# A helical minibinder against a Paracoccus DUF2188 protein

The site on this DUF2188 domain-containing protein from Paracoccus mixes nonpolar strand residues with acidic side chains, a lysine and polar loops. A 94-residue helical minibinder has to cover the nonpolar surface while accommodating the charges around it. Every structure and every effect on binding described here is computed, not measured.

Target sequence: MADKDRELIIEVCASGTEPAEWLVSGPKYEGEEITGGDVIRSTREAAIDEARHRATWVKKQPVRIEVAAGDGHDAEEWVEDTASS

Starting binder: SMIVDALAASILEMLEKGVEPKHVVKFGFHEIERATAGEKSEKAKLRIFKRTARKVIKEAKDPERLEEFKKHLLLYAKYNSPDKAKVVEEVLAQ

Each mutant is made from, and compared with, the best design so far, called the reference.

## 1. Y79A

Scored the Y79A mutant; predicted verdict strongly detrimental. Binder Tyr79, on helix 4, rests against target Ile34, Thr35 and Gly36 and hydrogen-bonds to the Gly36 backbone. With alanine, no reliable complex emerges. Losing those contacts may matter in this background, but the cause is uncertain.

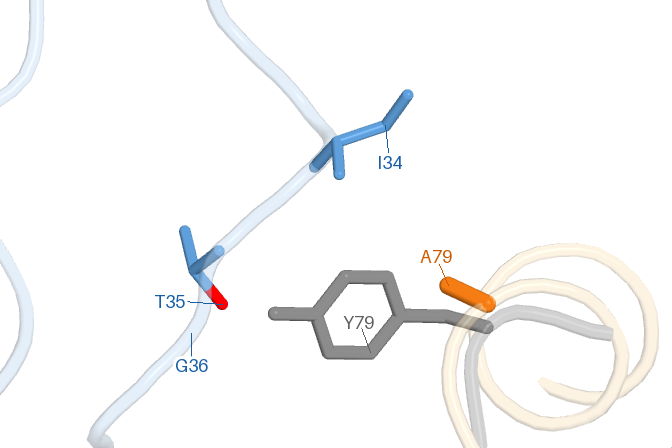
Y79A overlaid on the reference pose, with the old side chain gray, the new one orange, and target Ile34, Thr35 and Gly36 blue. The close-ups each come from a single predicted structure, whose polar contacts are dashed; some don't hold up in repeat predictions, and the text doesn't count them.

## 2. H23D

The binder is altered by H23D, and its predicted grip loosens sharply. Binder His23, on helix 2, hydrogen-bonds to target Glu11 and lies against Cys13 and Leu23. The mutant cannot be placed with confidence. Aspartate probably repels Glu11 and covers the nonpolar neighbors poorly.

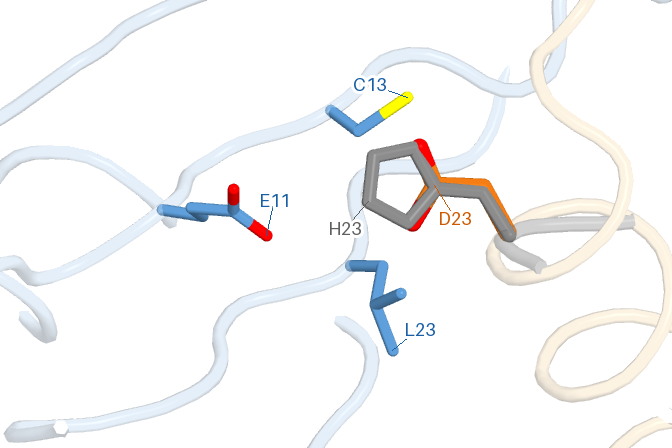
H23D overlaid on the reference pose, beside target Glu11, Cys13 and Leu23.

## 3. E13K

The E13K mutant keeps about the same predicted affinity. Binder Glu13, on helix 1, touches target Thr17, whereas lysine finds no lasting partner. Binder Met14 also leaves Thr17, so contact with this loop residue seems to contribute little. The reference stands.

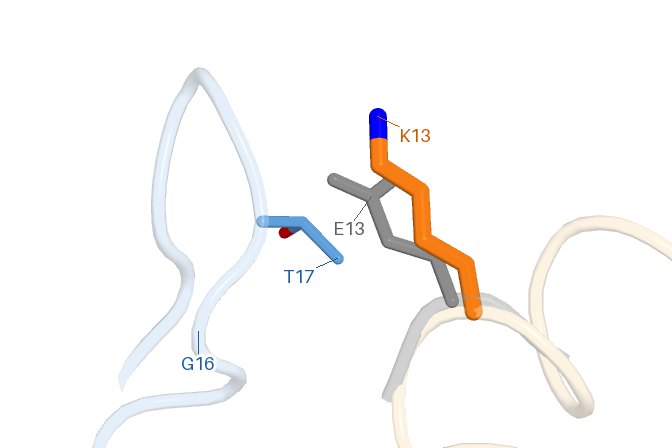
E13K near target Gly16 and Thr17.

## 4. V19Q

Annotation: V19Q, predicted to be a neutral change. In a binder loop, glutamine keeps valine's contact with target Gly70 and adds a hydrogen bond to the Ala14 backbone. Binder His23 slips off target Leu23 and binder Tyr79 loses its backbone hydrogen bond, perhaps cancelling the gain. The replacement is not kept.

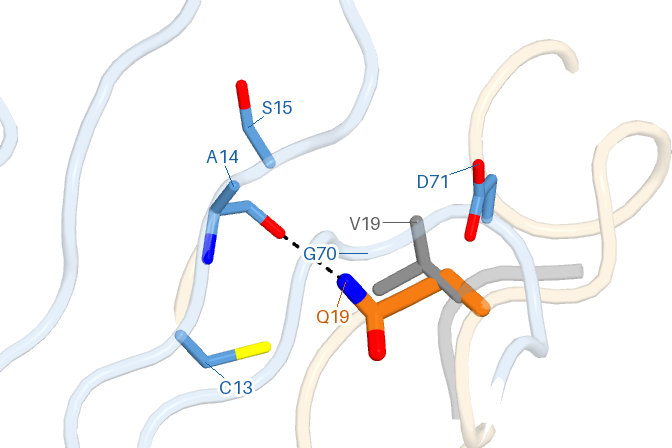
V19Q among target Cys13, Ala14, Ser15, Gly70 and Asp71.

## 5. M14Y

Once M14Y is in the sequence, affinity is expected to be much lower. Binder Met14, on helix 1, lies against target Ser15 and Thr17. The mutant has no dependable binding mode, possibly because a rigid ring cannot settle against this loop as flexible methionine does.

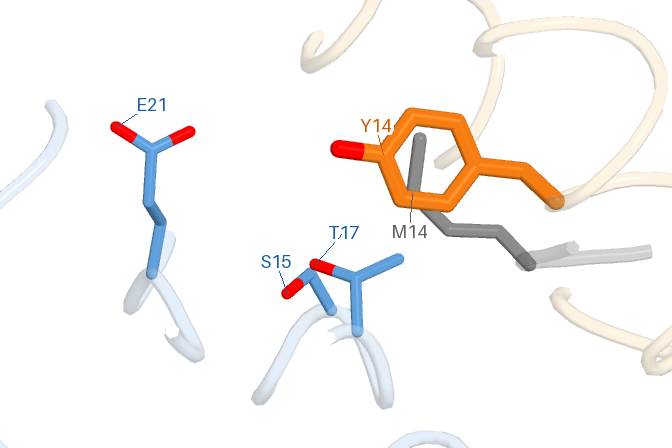
M14Y near target Ser15, Thr17 and Glu21.

## 6. V19I/K22Q

Scored V19I/K22Q; predicted verdict strongly detrimental. Binder Val19 touches target Gly70, while binder Lys22, on helix 2, pairs with target Glu11 despite the nearby positive charge of Lys28. No credible complex is found. Removing the salt bridge is a plausible cause, but the replacements cannot be separated.

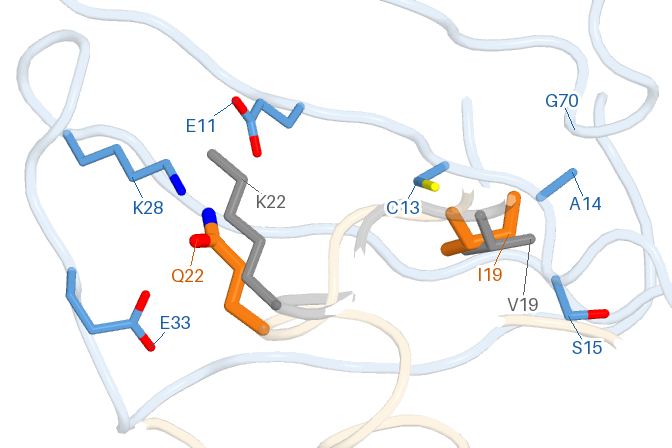
V19I/K22Q near target Glu11, Cys13, Lys28 and Gly70.

## 7. E31Y

The binder is altered by E31Y, and its modelled grip tightens. Binder Glu31, on helix 2, sits close to another acid, target Glu21. Tyrosine replaces that likely repulsion with a hydrogen bond. Binder Lys26 also gains a hydrogen bond to target Ser25, while light contacts with target Thr17 and Gly70 lapse. This mutant becomes the reference.

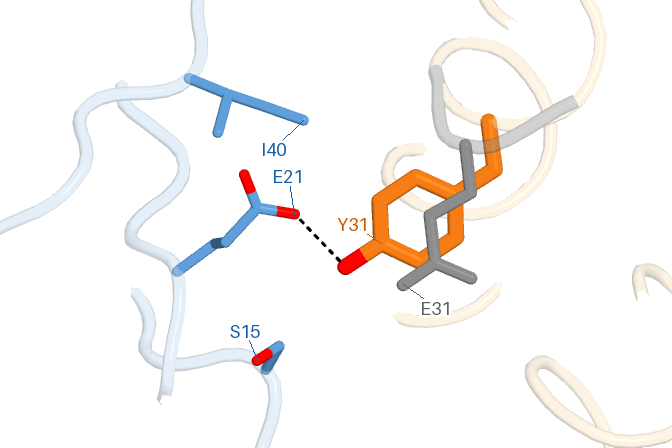
E31Y near target Ser15, Glu21 and Ile40.

## 8. Y31K/R34K

The Y31K/R34K mutant loses predicted affinity. Binder Lys31 forms a salt bridge to target Glu21 in place of tyrosine's hydrogen bond. One helical turn away, however, binder Lys34 fails to keep the bridge that arginine makes to the same acid. The charge pair merely moves and the ring is gone; either replacement could be responsible.

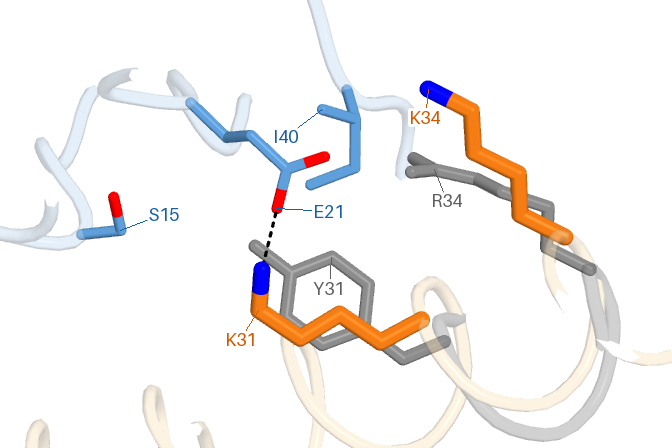
Y31K/R34K near target Ser15, Glu21 and Ile40.

## 9. K22H/F27A

Annotation: K22H/F27A, predicted to be a far worse binder. Binder Phe27, on helix 2, nestles among target Cys13, Ala14, Ser15, Glu21, Trp22, Leu23 and Ile40. Alanine would leave that space largely empty, and histidine would probably weaken binder position 22's pairing with target Glu11. The mutant's placement is unreliable, and blame cannot be divided.

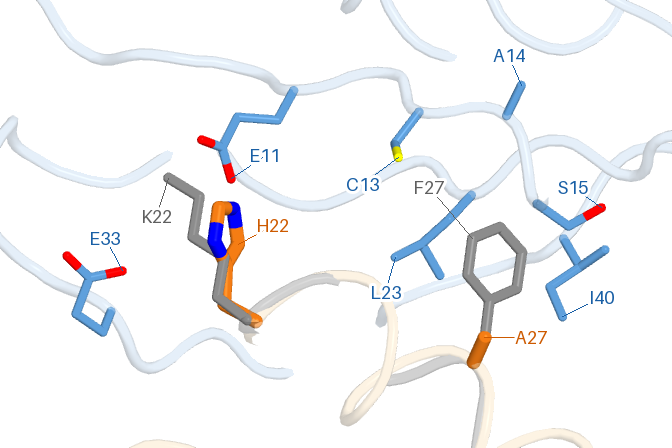
K22H/F27A overlaid on the reference pose, near target Glu11, Cys13, Leu23 and Ile40.

## 10. F27K

Once F27K is in the sequence, predicted affinity is much lower. No convincing complex forms. Lysine is long, but it lacks the flat face of binder Phe27 and would presumably bury a charge near target Leu23 and Ile40.

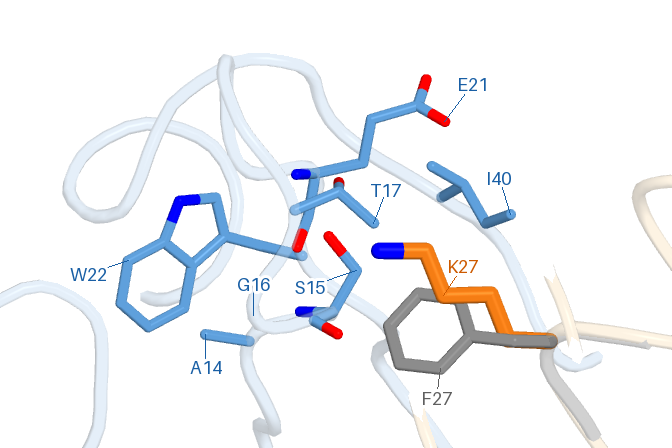
F27K overlaid on the reference pose, near target Ala14, Glu21, Trp22 and Ile40.

## 11. F27Y

Scored F27Y; predicted verdict strongly detrimental. The replacement only adds a hydroxyl to the binder's ring, yet the docking becomes uncertain. The pocket that the target offers Phe27 may be too snug for the extra atom, or too costly a place to shed its water.

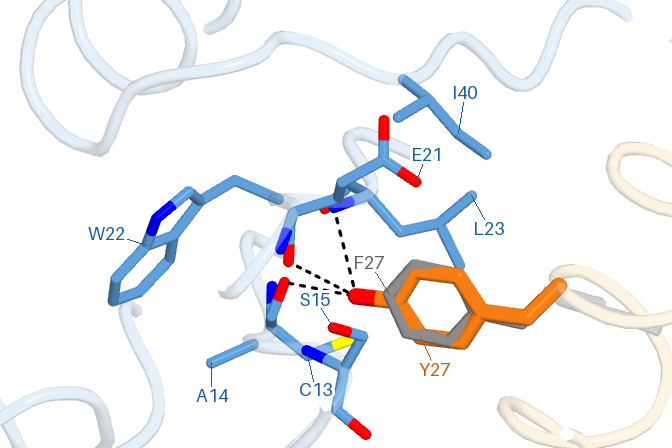
F27Y among target Cys13, Ala14, Ser15, Glu21, Trp22, Leu23 and Ile40.

## 12. L75M

The binder is altered by L75M, and its predicted grip stays about as it was. Binder Leu75, on helix 4, only grazes target Glu33 and Ile34. Methionine makes fuller contact with both, but extra packing on this loop apparently adds little. Leucine stays.

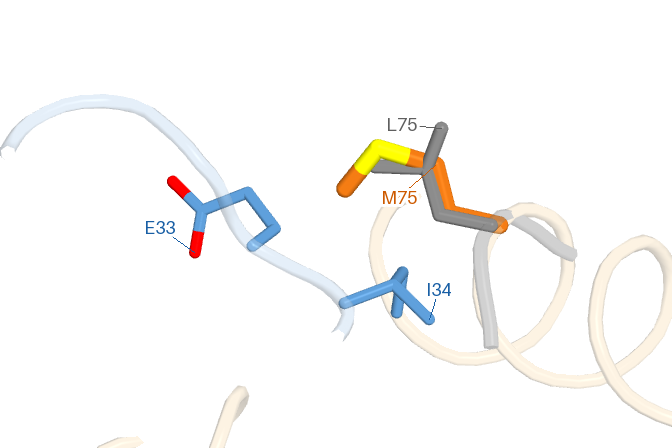
L75M beside target Glu33 and Ile34.

## 13. Y79N

The Y79N mutant gains predicted affinity. In the current reference, binder Tyr79 touches only target Ile34. Asparagine instead lies against Thr35 and hydrogen-bonds to it, a plausible match for a polar loop. Binder Val19, His23 and Tyr76 also gain packing on target Gly70, Glu11 and Asp38, respectively. This is the new reference.

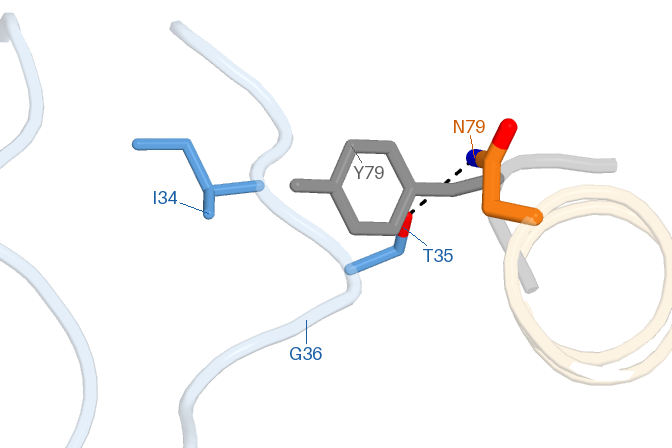
Y79N beside target Ile34, Thr35 and Gly36.

## 14. F27L/Y31L

Annotation: F27L/Y31L, predicted to be a far worse binder. No trustworthy pose results. Leucine cannot reproduce the broad ring of binder Phe27 or the hydrogen bond from binder Tyr31 to target Glu21. The outcome fits the other replacements at position 27, though neither change is isolated.

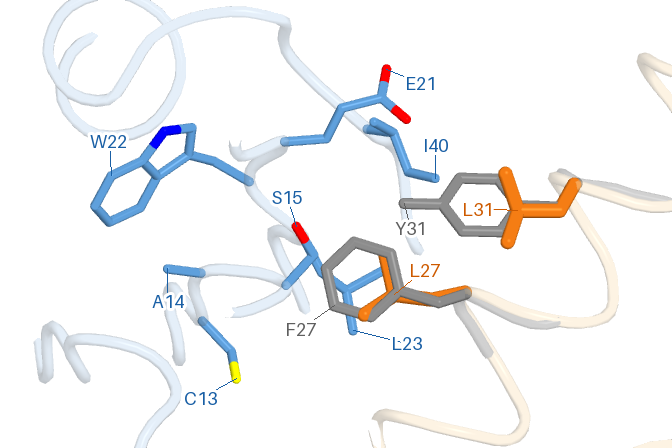
F27L/Y31L overlaid on the reference pose, near target Glu21, Trp22, Leu23 and Ile40.

## 15. H23F/N79A

Once H23F/N79A is in the sequence, affinity is expected to be higher. Binder Phe23 covers target Glu11, Cys13 and Leu23 as histidine does, with a less polar ring that may suit them better. Binder Ala79 still touches target Thr35 without asparagine's hydrogen bond. Binder Tyr76 now bonds to the Thr35 backbone, and binder Lys26 pairs with target Asp38.

Both replacements enter the reference, and neither can take sole credit. Alanine at position 79 fares very badly in the starting design, so its effect appears to depend on the surrounding sequence.

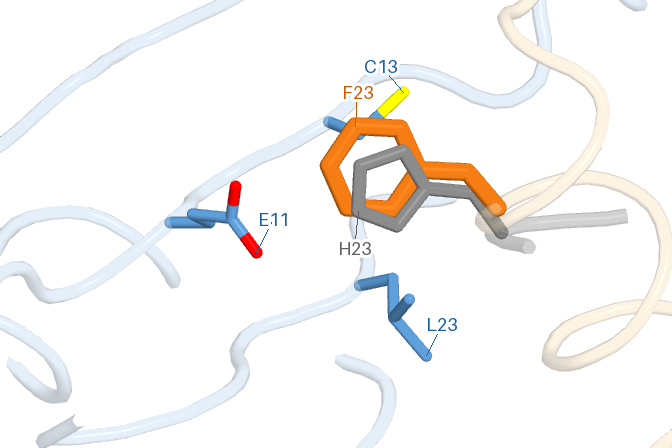
H23F beside target Glu11, Cys13 and Leu23.

## 16. Y31R

Scored Y31R; predicted verdict detrimental. Binder Arg31 trades tyrosine's hydrogen bond for a salt bridge to target Glu21 and a hydrogen bond to Thr17. Meanwhile, binder Phe23 loses target Leu23 and binder Lys26 rearranges its partners. With binder Arg34 already pairing with Glu21, a second cation may offer less than a neutral ring.

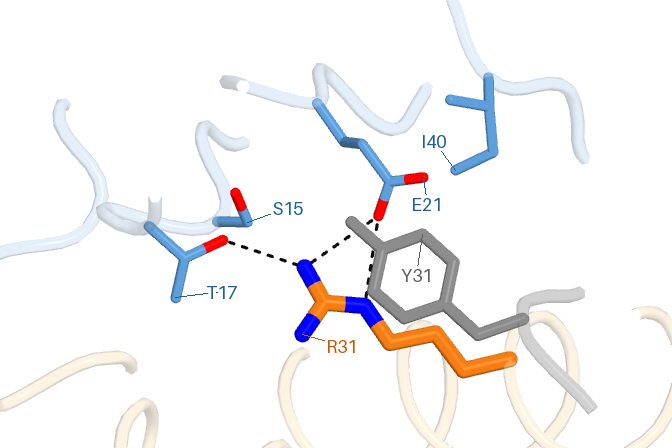
Y31R near target Ser15, Thr17, Glu21 and Ile40.

## 17. H30L

The binder is altered by H30L, and its predicted grip tightens. Binder His30, on helix 2, contacts target Asp38 and Ile40. Leucine keeps both and reaches Val39, probably a better match for these nonpolar strand residues. Binder Lys26 gains salt bridges to target Glu11 and Glu33, though it approaches Lys28, and hydrogen bonds to the target backbone at Gly16 and Ile34 disappear. The mutant becomes the reference.

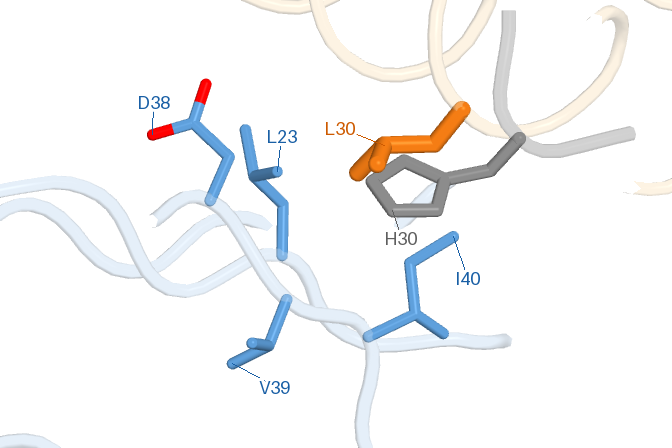
H30L near target Leu23, Asp38, Val39 and Ile40.

## 18. M14A

The M14A mutant loses predicted affinity. Binder Met14 lies against target Ser15, which alanine scarcely reaches, and binder Tyr31 loses its hydrogen bond to target Glu21. Together with M14Y, this suggests that the position needs both reach and flexibility.

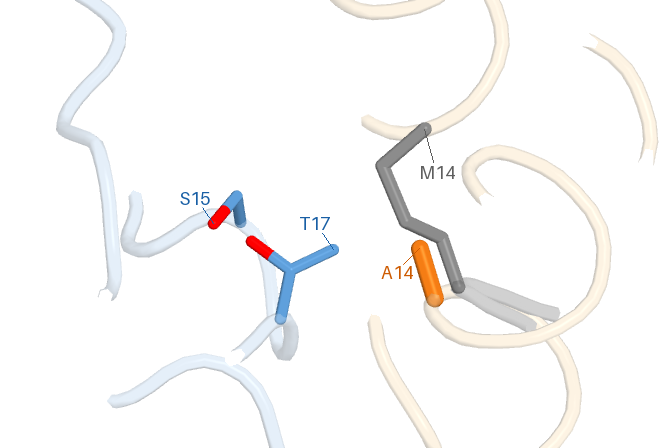
M14A near target Ser15 and Thr17.

## 19. F27Y

Annotation: F27Y in the updated reference, predicted to be a far worse binder. This time a pose is available. Binder Tyr27 hydrogen-bonds to the target backbone at Cys13, Ser15, Glu21 and Leu23, but loses phenylalanine's packing on Cys13, Glu21 and Trp22. Binder Lys26 also loses its bridge to target Glu11. The new bonds apparently do not repay the disturbed fit and the burial of a hydroxyl.

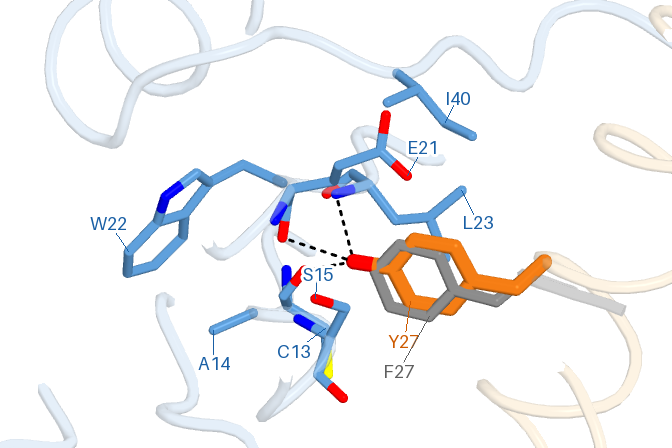
F27Y surrounded by target Cys13, Ala14, Ser15, Glu21, Trp22, Leu23 and Ile40.

## The best design and what the target wants

The best design is mutant 17, which carries H23F/H30L/E31Y/Y79A. It is predicted to bind far better than the start, with a confidently modelled interface.

Final binder: SMIVDALAASILEMLEKGVEPKFVVKFGFLYIERATAGEKSEKAKLRIFKRTARKVIKEAKDPERLEEFKKHLLLYAKANSPDKAKVVEEVLAQ

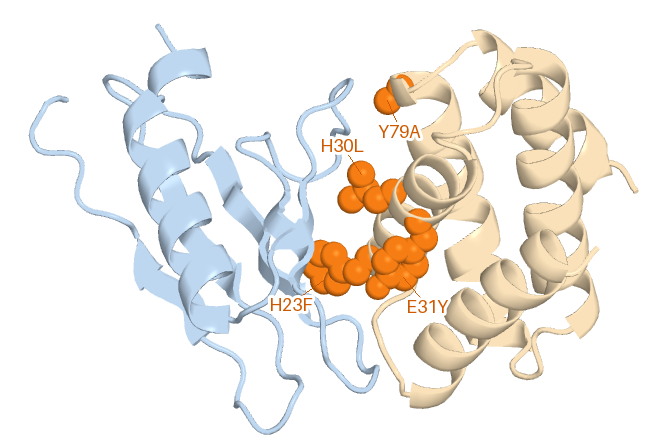
The final complex, with the target pale blue, the binder pale orange and side chains that differ from the start as orange spheres.

The predictions favor a nonpolar center on binder helix 2. Phe27 fills the pocket lined by target Ala14, Trp22, Leu23 and Ile40, and every mutant that replaces it fares much worse. Beside it, binder Leu30 suits target Val39 and Ile40, and binder Phe23 covers target Cys13 and Leu23, although its benefit is seen only together with N79A.

Around that center, the favored designs give the target's acids partners. Binder Lys22 and Lys26 meet target Glu11, with Lys26 also reaching Glu33, while binder Tyr31 and Arg34 share target Glu21. On binder helix 1, flexible Met14 is preferred against target Ser15. On helix 4, asparagine or alanine at position 79 can sit against target Thr35, depending on the background. The replacements tried at binder positions 13, 19 and 75 make little difference alone.

The predictions argue against acids at binder positions 23 and 31, a cation in place of Tyr31, a ring or a very short side chain at 14, and even an added hydroxyl on Phe27. Extra hydrogen bonds and salt bridges do not appear to compensate for disturbed packing at the center.